User: What surface of this transcriptional regulator does the nanobody cover?
Target sequence: MSENRVTAAFEAAREKFDSFATVCGILDISNAYAYHVMKEGEMSLPCALKMEIILEGDITWRELCPRQAAKIDVVKERMTIAL
Starting nanobody: QVQLQESGGGLVQAGGSLRLSCAASERTLSLYAIGWFRQGPGKEREFAAAIGRGGRRTYYADSVKGRFTISRDNDKNTVYLQMNSLKPDDTAVYYCAASDTLPRRRIVRGDGYDYWGQGTQVTVSS

A model of the two together, with the target as the first chain:
């Protein structure tokens, strides 16, 4: 079964930086938060942007916070119509 | 459903060079990590090289490291495998493959890829 995109991203990052602790340090998050976002399949927008950068564009922030991305798209649509 | 097509194979003398191309039927190649696999006569298919969707993370089998270079040009919807210092042992059918996989443990394995090209023959004479 396919894992969610957040868990795949943490796995790729752990491979790049050789430890889970190092990845969490780079992202400036706790281990507990990391496990939480892997379970939920959604990280904060700032964390998603950092992950996209450290994985060198192999995954997008939109894939890492799809619920936030959807909310942003709704706002953009409504602003476009209101203008 | 991406359809992949390899090109650039052929016959070359040992020490020579070839550049393989992998193109998609539509402008969707940028959605995927792309891997090159090869199958020599009487051998199992093996990993040769791969490149991440972002075009910066690359992976090479030890047998080709330093001789092969993988790259992608998303404007041309194409991935290239530059093969230098070719050896008779490089003789194989070369396949490109595509998937949205991220971790190295899947990128370097054939079962990590969803879509496959038909293959292009590379023959290196001594």
């Amino acid at each position: 079964m396919s894992e969610n995109r957040v868990t795949a991203a943490f796995e790729a990052a752990r491979e790049k930086f050789d430890s889970f602790a190092t990845v969490c340090g780079i992202l400036d998050i706790s281990n507990a938060y990391a496990y939480h976002v892997m379970k939920e399949g959604e990280m904060s927008l700032p964390c998603a942007l950092k992950m996209e950068i450290i994985l060198e564009g192999d995954i997008t922030w939109r894939e890492l916070c799809p619920r936030q991305a959807a909310k942003i798209d709704v706002v953009k649509e409504r602003m476009t119509i209101a203008l | 459903q991406v359809q992949l097509q390899e090109s650039g194979g052929g016959l070359v003398q040992a020490g020579g060079s070839l550049r393989l191309s992998c193109a998609a039927s539509e402008r969707t190649l940028s959605l995927y990590a792309i891997g090159w696999f090869r199958q020599g006569p009487g051998k199992e298919r093996e990993f040769a090289a791969a490149i991440g969707r972002g075009g910066r993370r690359t992976y090479y089998a030890d047998s080709v490291k330093g001789r092969f270079t993988i790259s992608r040009d998303n404007d041309k919807n194409t991935v290239y495998l530059q093969m230098n210092s070719l050896k008779p042992d490089d003789t194989a059918v070369y396949y490109c493959a595509a998937s949205d996989t991220l971790p190295r443990r899947r990128i370097v394995r054939g079962d990590g890829y969803d879509y496959w090209g038909q293959g292009t023959q590379v023959t290196v004479s001594s």

Reply: It covers a largely acidic patch with some hydrophobic side chains. The binder's CDR3 lies along a target helix bearing Arg5, Ala8, Ala9, Glu11, Ala12 and Glu15, while CDR2 meets the target's Leu55, the loop from Glu56 to Ile59, and Glu63. Numbering is sequential along each chain, with no antibody scheme. All structures and changes in binding here are predictions, not measurements.

User: With the starting nanobody as the working design, what does p.Arg53Ile do?

Reply: It is predicted to weaken binding greatly. In CDR2, Arg53 forms a salt bridge with the target's Glu63 and hydrogen bonds with its Asp58. The variant has no reliable pose, but losing the charged, hydrogen-bonding side chain probably outweighs any relief from repulsion by the target's nearby Arg5.

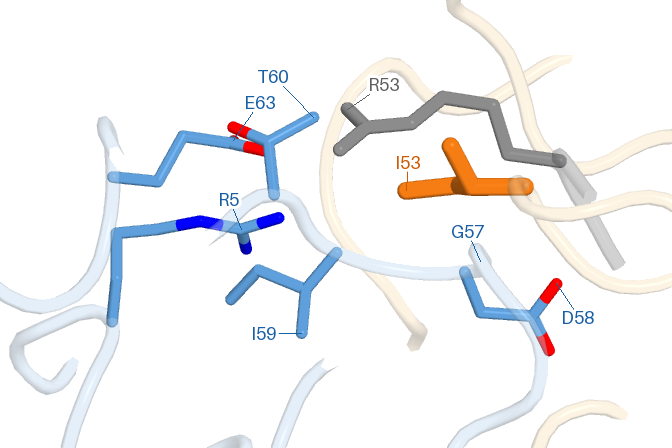
Mutation p.Arg53Ile on the working design's pose near target Arg5, Asp58 and Glu63, with the old side chain gray, the new one orange and target residues blue. Here and below, any dashes link polar atoms that lie close in one sampled model; the text follows the consensus of the predictions, so the two can differ.

User: What about p.Arg56Glu + p.Arg57Leu?

Reply: This variant ranks far lower. Both CDR2 arginines rest against the target's Glu56, and Arg57 also touches its Leu55 and pairs with its Asp58. No dependable complex emerges. Removing positive charges and adding a negative one plausibly suits this acidic loop poorly, though neither mutation is isolated.

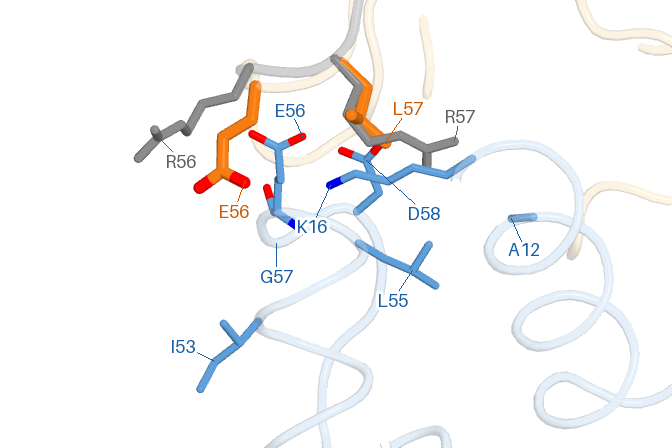
Mutations p.Arg56Glu + p.Arg57Leu on the working design's pose, beside target Leu55, Glu56 and Asp58.

User: And p.Leu102Thr?

Reply: The prediction is that it is severely damaging. Leu102 of CDR3 nestles among the target's Ala8, Ala9, Ala12, Asp58 and Ile59. The new pose is uncertain, but threonine is probably too small and polar for this mostly hydrophobic site.

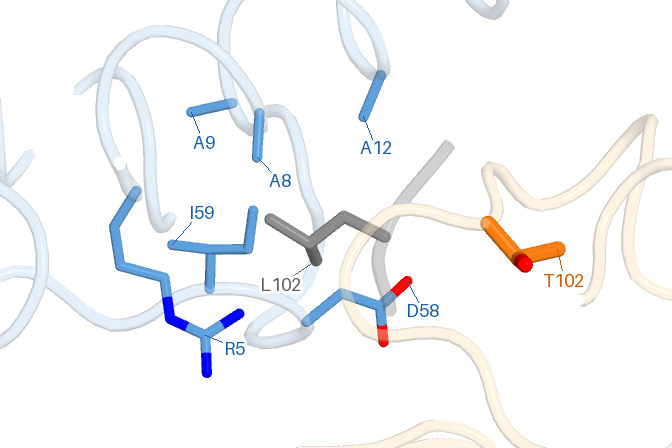
Mutation p.Leu102Thr among target Ala8, Ala9, Ala12 and Ile59.

User: How does p.Arg53Lys + p.Arg57Asp + p.Arg105Asn fare?

Reply: Predicted binding is much weaker. The original arginines form salt bridges with the target's Glu63, Asp58 and Glu11, respectively. Lysine keeps the charge, aspartate reverses it and asparagine removes it. Lost charge pairing is a likely cause, but no trustworthy pose shows which mutation matters most.

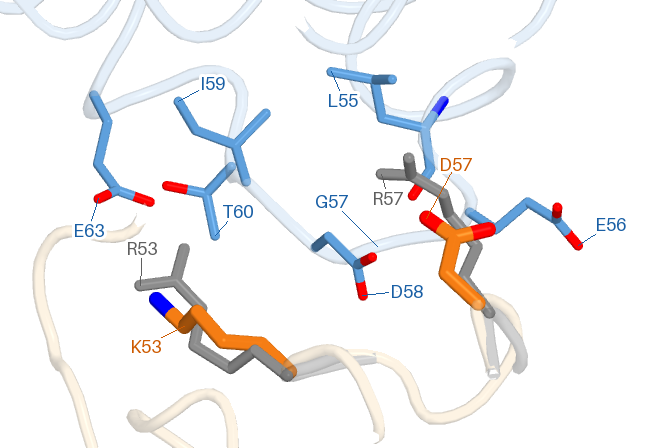
Mutations p.Arg53Lys and p.Arg57Asp on the working design's pose, near target Asp58 and Glu63.

User: What happens with p.Arg56Pro + p.Leu102Tyr?

Reply: The pair ranks far below the working design. Arg56 lies against the target's Glu56, and Leu102 fills the hydrophobic site. Proline may distort CDR2, or tyrosine's hydroxyl may be awkward to bury; without a credible pose, both remain guesses.

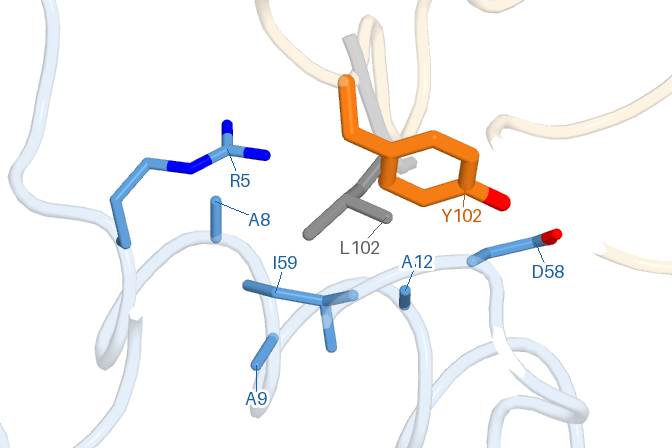
Mutation p.Leu102Tyr on the working design's pose, among target Ala8, Ala12 and Ile59.

User: What of p.Gly52Lys + p.Asp100Glu + p.Pro103Ile?

Reply: Together they are predicted to be highly damaging. Gly52 only grazes the target's Asp58, the backbone of Asp100 bonds to its Arg5, and Pro103 rests on its Glu11. The variant cannot be placed reliably. Replacing glycine and proline could reshape both loops, but the contacts single out no cause.

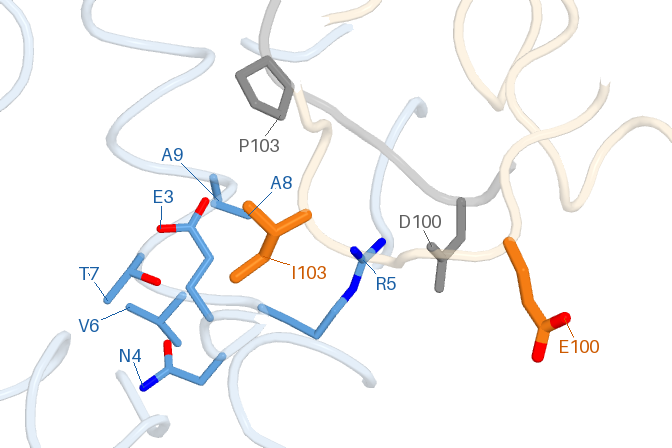
Mutations p.Asp100Glu and p.Pro103Ile on the working design's pose, near target Arg5 and Ala8.

User: And p.Gly52Leu + p.Asp100Tyr + p.Leu102Ile?

Reply: Binding is predicted to weaken sharply. These positions face the target's Asp58, Arg5 and hydrophobic site, respectively, and the new contacts are unresolved. Both variants that enlarge Gly52 fare badly, perhaps for lack of room, but each carries other mutations.

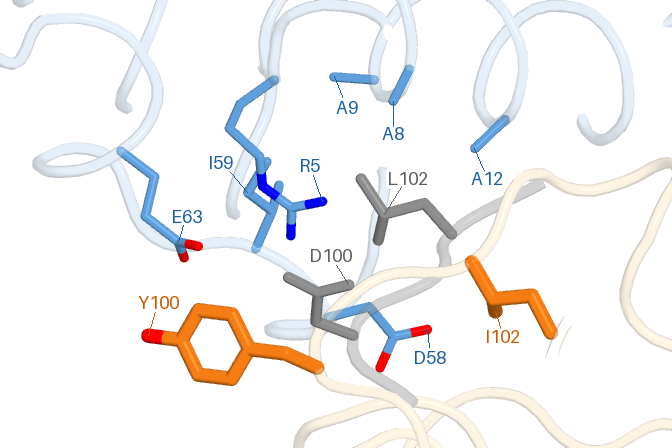
Mutations p.Asp100Tyr and p.Leu102Ile on the working design's pose, near target Arg5, Ala12 and Ile59.

User: Where does p.Arg57Asn + p.Leu102Asn + p.Pro103Lys rank?

Reply: Far lower, with no convincing pose. It removes the charge that pairs with the target's Asp58, puts a polar amide at the hydrophobic site and replaces the proline beside the target's Glu11. The first two look chemically costly, though their shares cannot be separated.

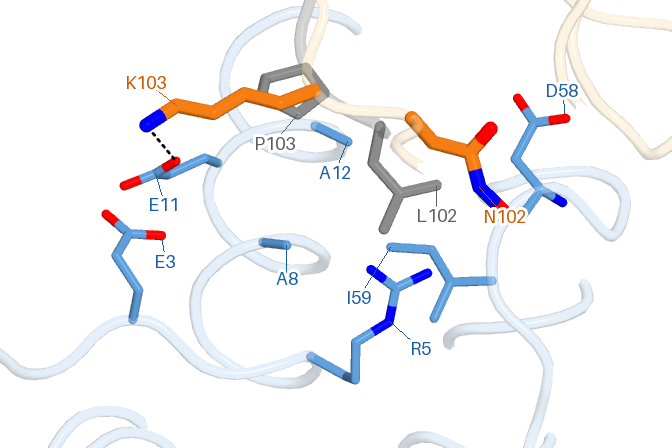
Mutations p.Leu102Asn and p.Pro103Lys near target Ala8, Glu11, Ala12 and Ile59.

User: What does p.Tyr59Arg do?

Reply: It is predicted to be very damaging. Tyr59 of CDR2 makes only glancing contact with the target's Asp58, and the variant has no settled pose. The contacts don't explain the loss, but added positive charge is not automatically favored.

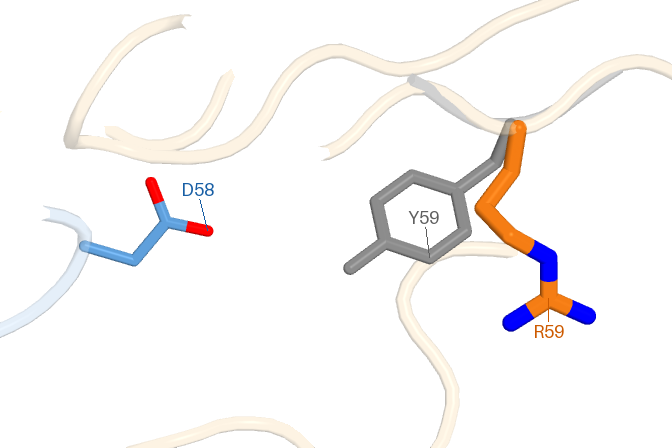
Mutation p.Tyr59Arg on the working design's pose, near target Asp58.

User: How about p.Arg104Trp?

Reply: Predicted binding falls steeply. Arg104 of CDR3 bonds to the target's Glu15 through its backbone, which tryptophan could in principle also do. With the new pose uncertain, the bulky ring or the lost charge are only possible explanations.

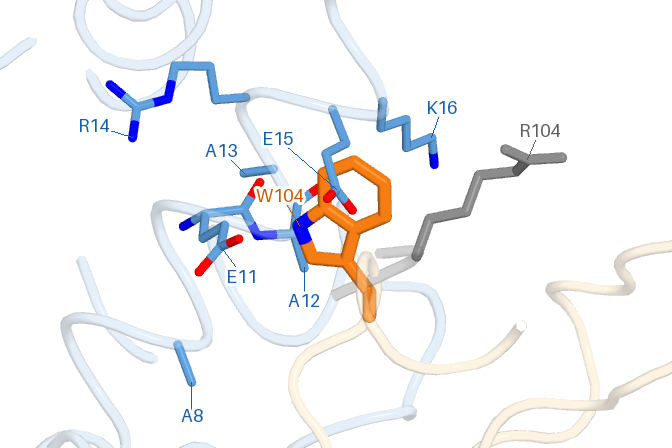
Mutation p.Arg104Trp on the working design's pose, near target Glu11, Ala12 and Glu15.

User: And p.Gly55Lys?

Reply: This ranks much lower. Gly55 just brushes the target's Asp58, and no reliable complex shows where lysine goes. The CDR2 turn may need a backbone shape that glycine adopts most easily.

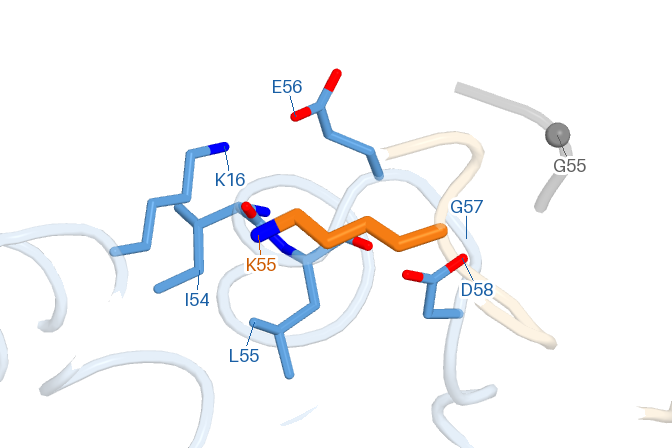
Mutation p.Gly55Lys on the working design's pose, beside target Glu56, Gly57 and Asp58.

User: What comes of p.Gly54Phe + p.Pro103Ser + p.Arg105Glu?

Reply: A large weakening of binding is predicted, and the pose is doubtful. Gly54 makes a backbone hydrogen bond to the target's Asp58, while Pro103 and Arg105 contact its Glu11. Phenylalanine might crowd the target loop, and glutamate would turn the Arg105 salt bridge into repulsion. Neither effect is isolated.

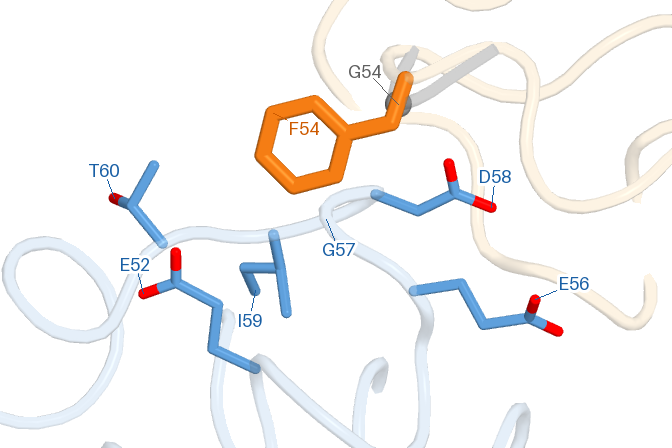
Mutation p.Gly54Phe on the working design's pose, beside target Glu56, Gly57 and Asp58.

User: What about p.Gly54Ser?

Reply: It is predicted to strengthen binding. Ser54 keeps the backbone hydrogen bond to the target's Asp58, adds bonds to that residue and the backbone of target Glu56, and lies against target Gly57. A small hydroxyl side chain seems to suit this close, polar spot, even though Arg105 loses its packing against the target's Glu11. This variant becomes the working design.

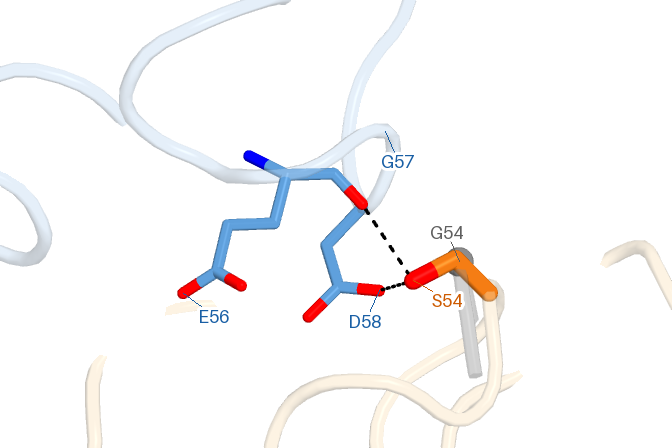
Mutation p.Gly54Ser beside target Glu56, Gly57 and Asp58.

User: How does p.Arg56Ile + p.Arg104Lys compare with that?

Reply: It ranks far lower and lacks a dependable pose. Arg56 rests on the target's Glu56, and the backbone of Arg104 bonds to its Glu15. Isoleucine removes a charge beside the acidic loop. Lysine keeps the charge at 104, so any harm there would involve arginine's shape or hydrogen bonding. Either mutation could be responsible.

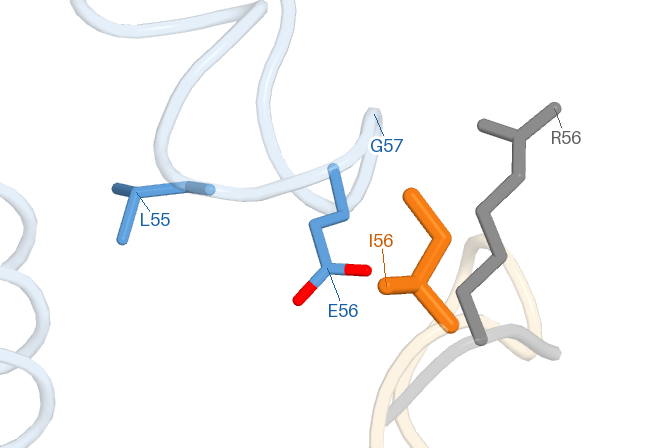
Mutation p.Arg56Ile on the working design's pose, beside target Leu55, Glu56 and Gly57.

User: And p.Leu102Ile + p.Ile107Leu?

Reply: The pair is predicted to be advantageous. Ile102 keeps leucine's contacts with the target's Ala12 and Ile59 but loses those with Ala8, Ala9 and Asp58, while the binder's Pro103 now reaches target Ala8. Position 107 has no lasting target contact before or after. CDR3 may settle differently, though the contacts don't clearly explain the gain. Both mutations are carried forward, which suggests that isoleucine alone does not account for the earlier loss alongside p.Gly52Leu + p.Asp100Tyr.

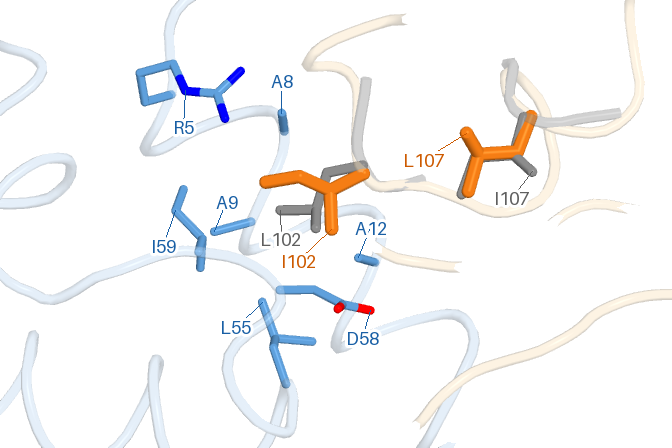
Mutations p.Leu102Ile + p.Ile107Leu, with target Ala8, Ala12 and Ile59.

User: What does p.Tyr59Phe + p.Thr101Asp do?

Reply: It ranks higher, and both mutations join the working design. Neither tyrosine nor phenylalanine at 59 touches the target consistently in this background, and position 101 trades a faint contact with the target's Arg5 for one with its Ala8. The contacts leave the improvement unexplained. Unlike arginine, phenylalanine keeps the ring at 59, which may support CDR2.

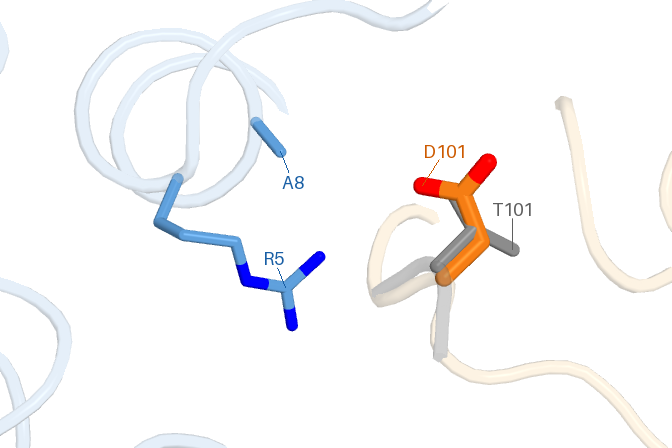
Mutation p.Thr101Asp near target Arg5 and Ala8.

User: What about p.Asp100Tyr + p.Arg106Tyr?

Reply: These are predicted to weaken binding, so the working design stays. Tyr100 keeps the backbone hydrogen bond to the target's Arg5. Arg106 of CDR3 forms a salt bridge with the target's Glu11 in the working design, whereas Tyr106 leans on its Met1 and bonds to that residue's backbone. The binder's Arg56 gains a salt bridge with target Glu56. These gains apparently do not offset the lost Glu11 pairing, the lost negative charge near Arg5, or both.

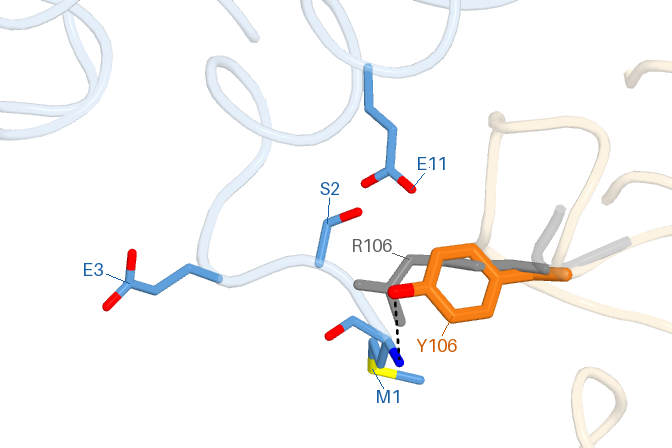
Mutation p.Arg106Tyr near target Met1, Glu3 and Glu11.

User: And p.Arg56Lys + p.Ile102Phe + p.Pro103Arg?

Reply: This variant is predicted to strengthen binding and becomes the working design. Phe102 keeps isoleucine's contacts with the target's Ala12 and Ile59 and extends to its Met1, Ala8, Ala9, Leu55 and Asp58. Arg103 retains proline's packing against the target's Ala8, Glu11 and Ala12, adding salt bridges to its Glu3 and Glu11. Lys56 still rests on target Glu56 but loses the hydrogen bond that arginine makes to its backbone in the preceding design.

Nearby, Asp100 gains a salt bridge with the target's Arg5, and Asp101 touches its Met1. Fuller hydrophobic packing and better charge pairing probably both help, but no mutation can be credited alone.

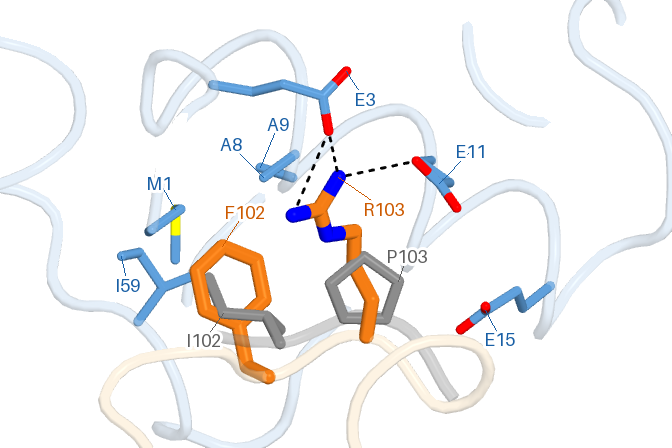
Mutations p.Ile102Phe and p.Pro103Arg among target Met1, Glu3, Ala8, Glu11 and Ile59.

User: Which design is best overall?

Reply: That last variant, which ranks far above the start and has a confidently predicted interface. Relative to the start, it carries p.Gly54Ser + p.Arg56Lys + p.Tyr59Phe + p.Thr101Asp + p.Leu102Phe + p.Pro103Arg + p.Ile107Leu.
Final nanobody: QVQLQESGGGLVQAGGSLRLSCAASERTLSLYAIGWFRQGPGKEREFAAAIGRSGKRTFYADSVKGRFTISRDNDKNTVYLQMNSLKPDDTAVYYCAASDDFRRRRLVRGDGYDYWGQGTQVTVSS

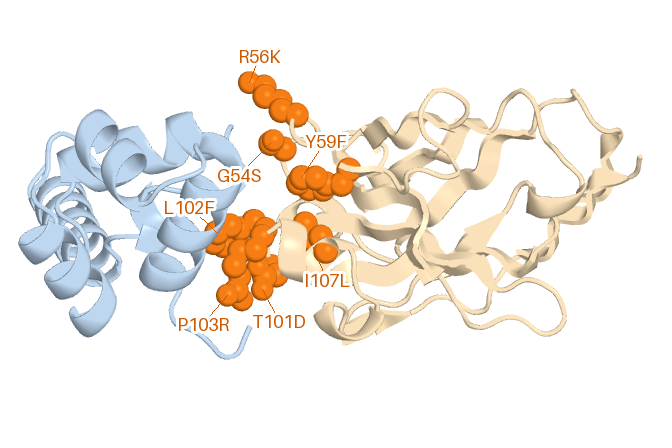
The whole final complex, with the target pale blue, the binder pale orange and side chains that differ from the start as orange spheres.

User: What does this target want from a binder?

Reply: The predictions favor a hydrophobic anchor surrounded by well-placed charges. Binder position 102 is that anchor, with phenylalanine in the best design spanning the target's helical alanines, Leu55 and Ile59. In CDR2, they favor Arg53 facing target Glu63, Arg57 facing target Asp58, a small hydrogen-bonding serine at 54 and a positive side chain at 56. In CDR3, Arg103 and Arg105 pair with the target's Glu3 and Glu11, the backbones of Arg104 and Arg105 bond to its Glu15, and Asp100 pairs with its Arg5.

They disfavor a small polar residue at 102, isoleucine at 53, tryptophan at 104, and new positive charges at 55 or 59. Enlarging Gly52 or putting acidic residues at 56, 57 or 105 also looks unfavorable, although that evidence comes only from combined mutations.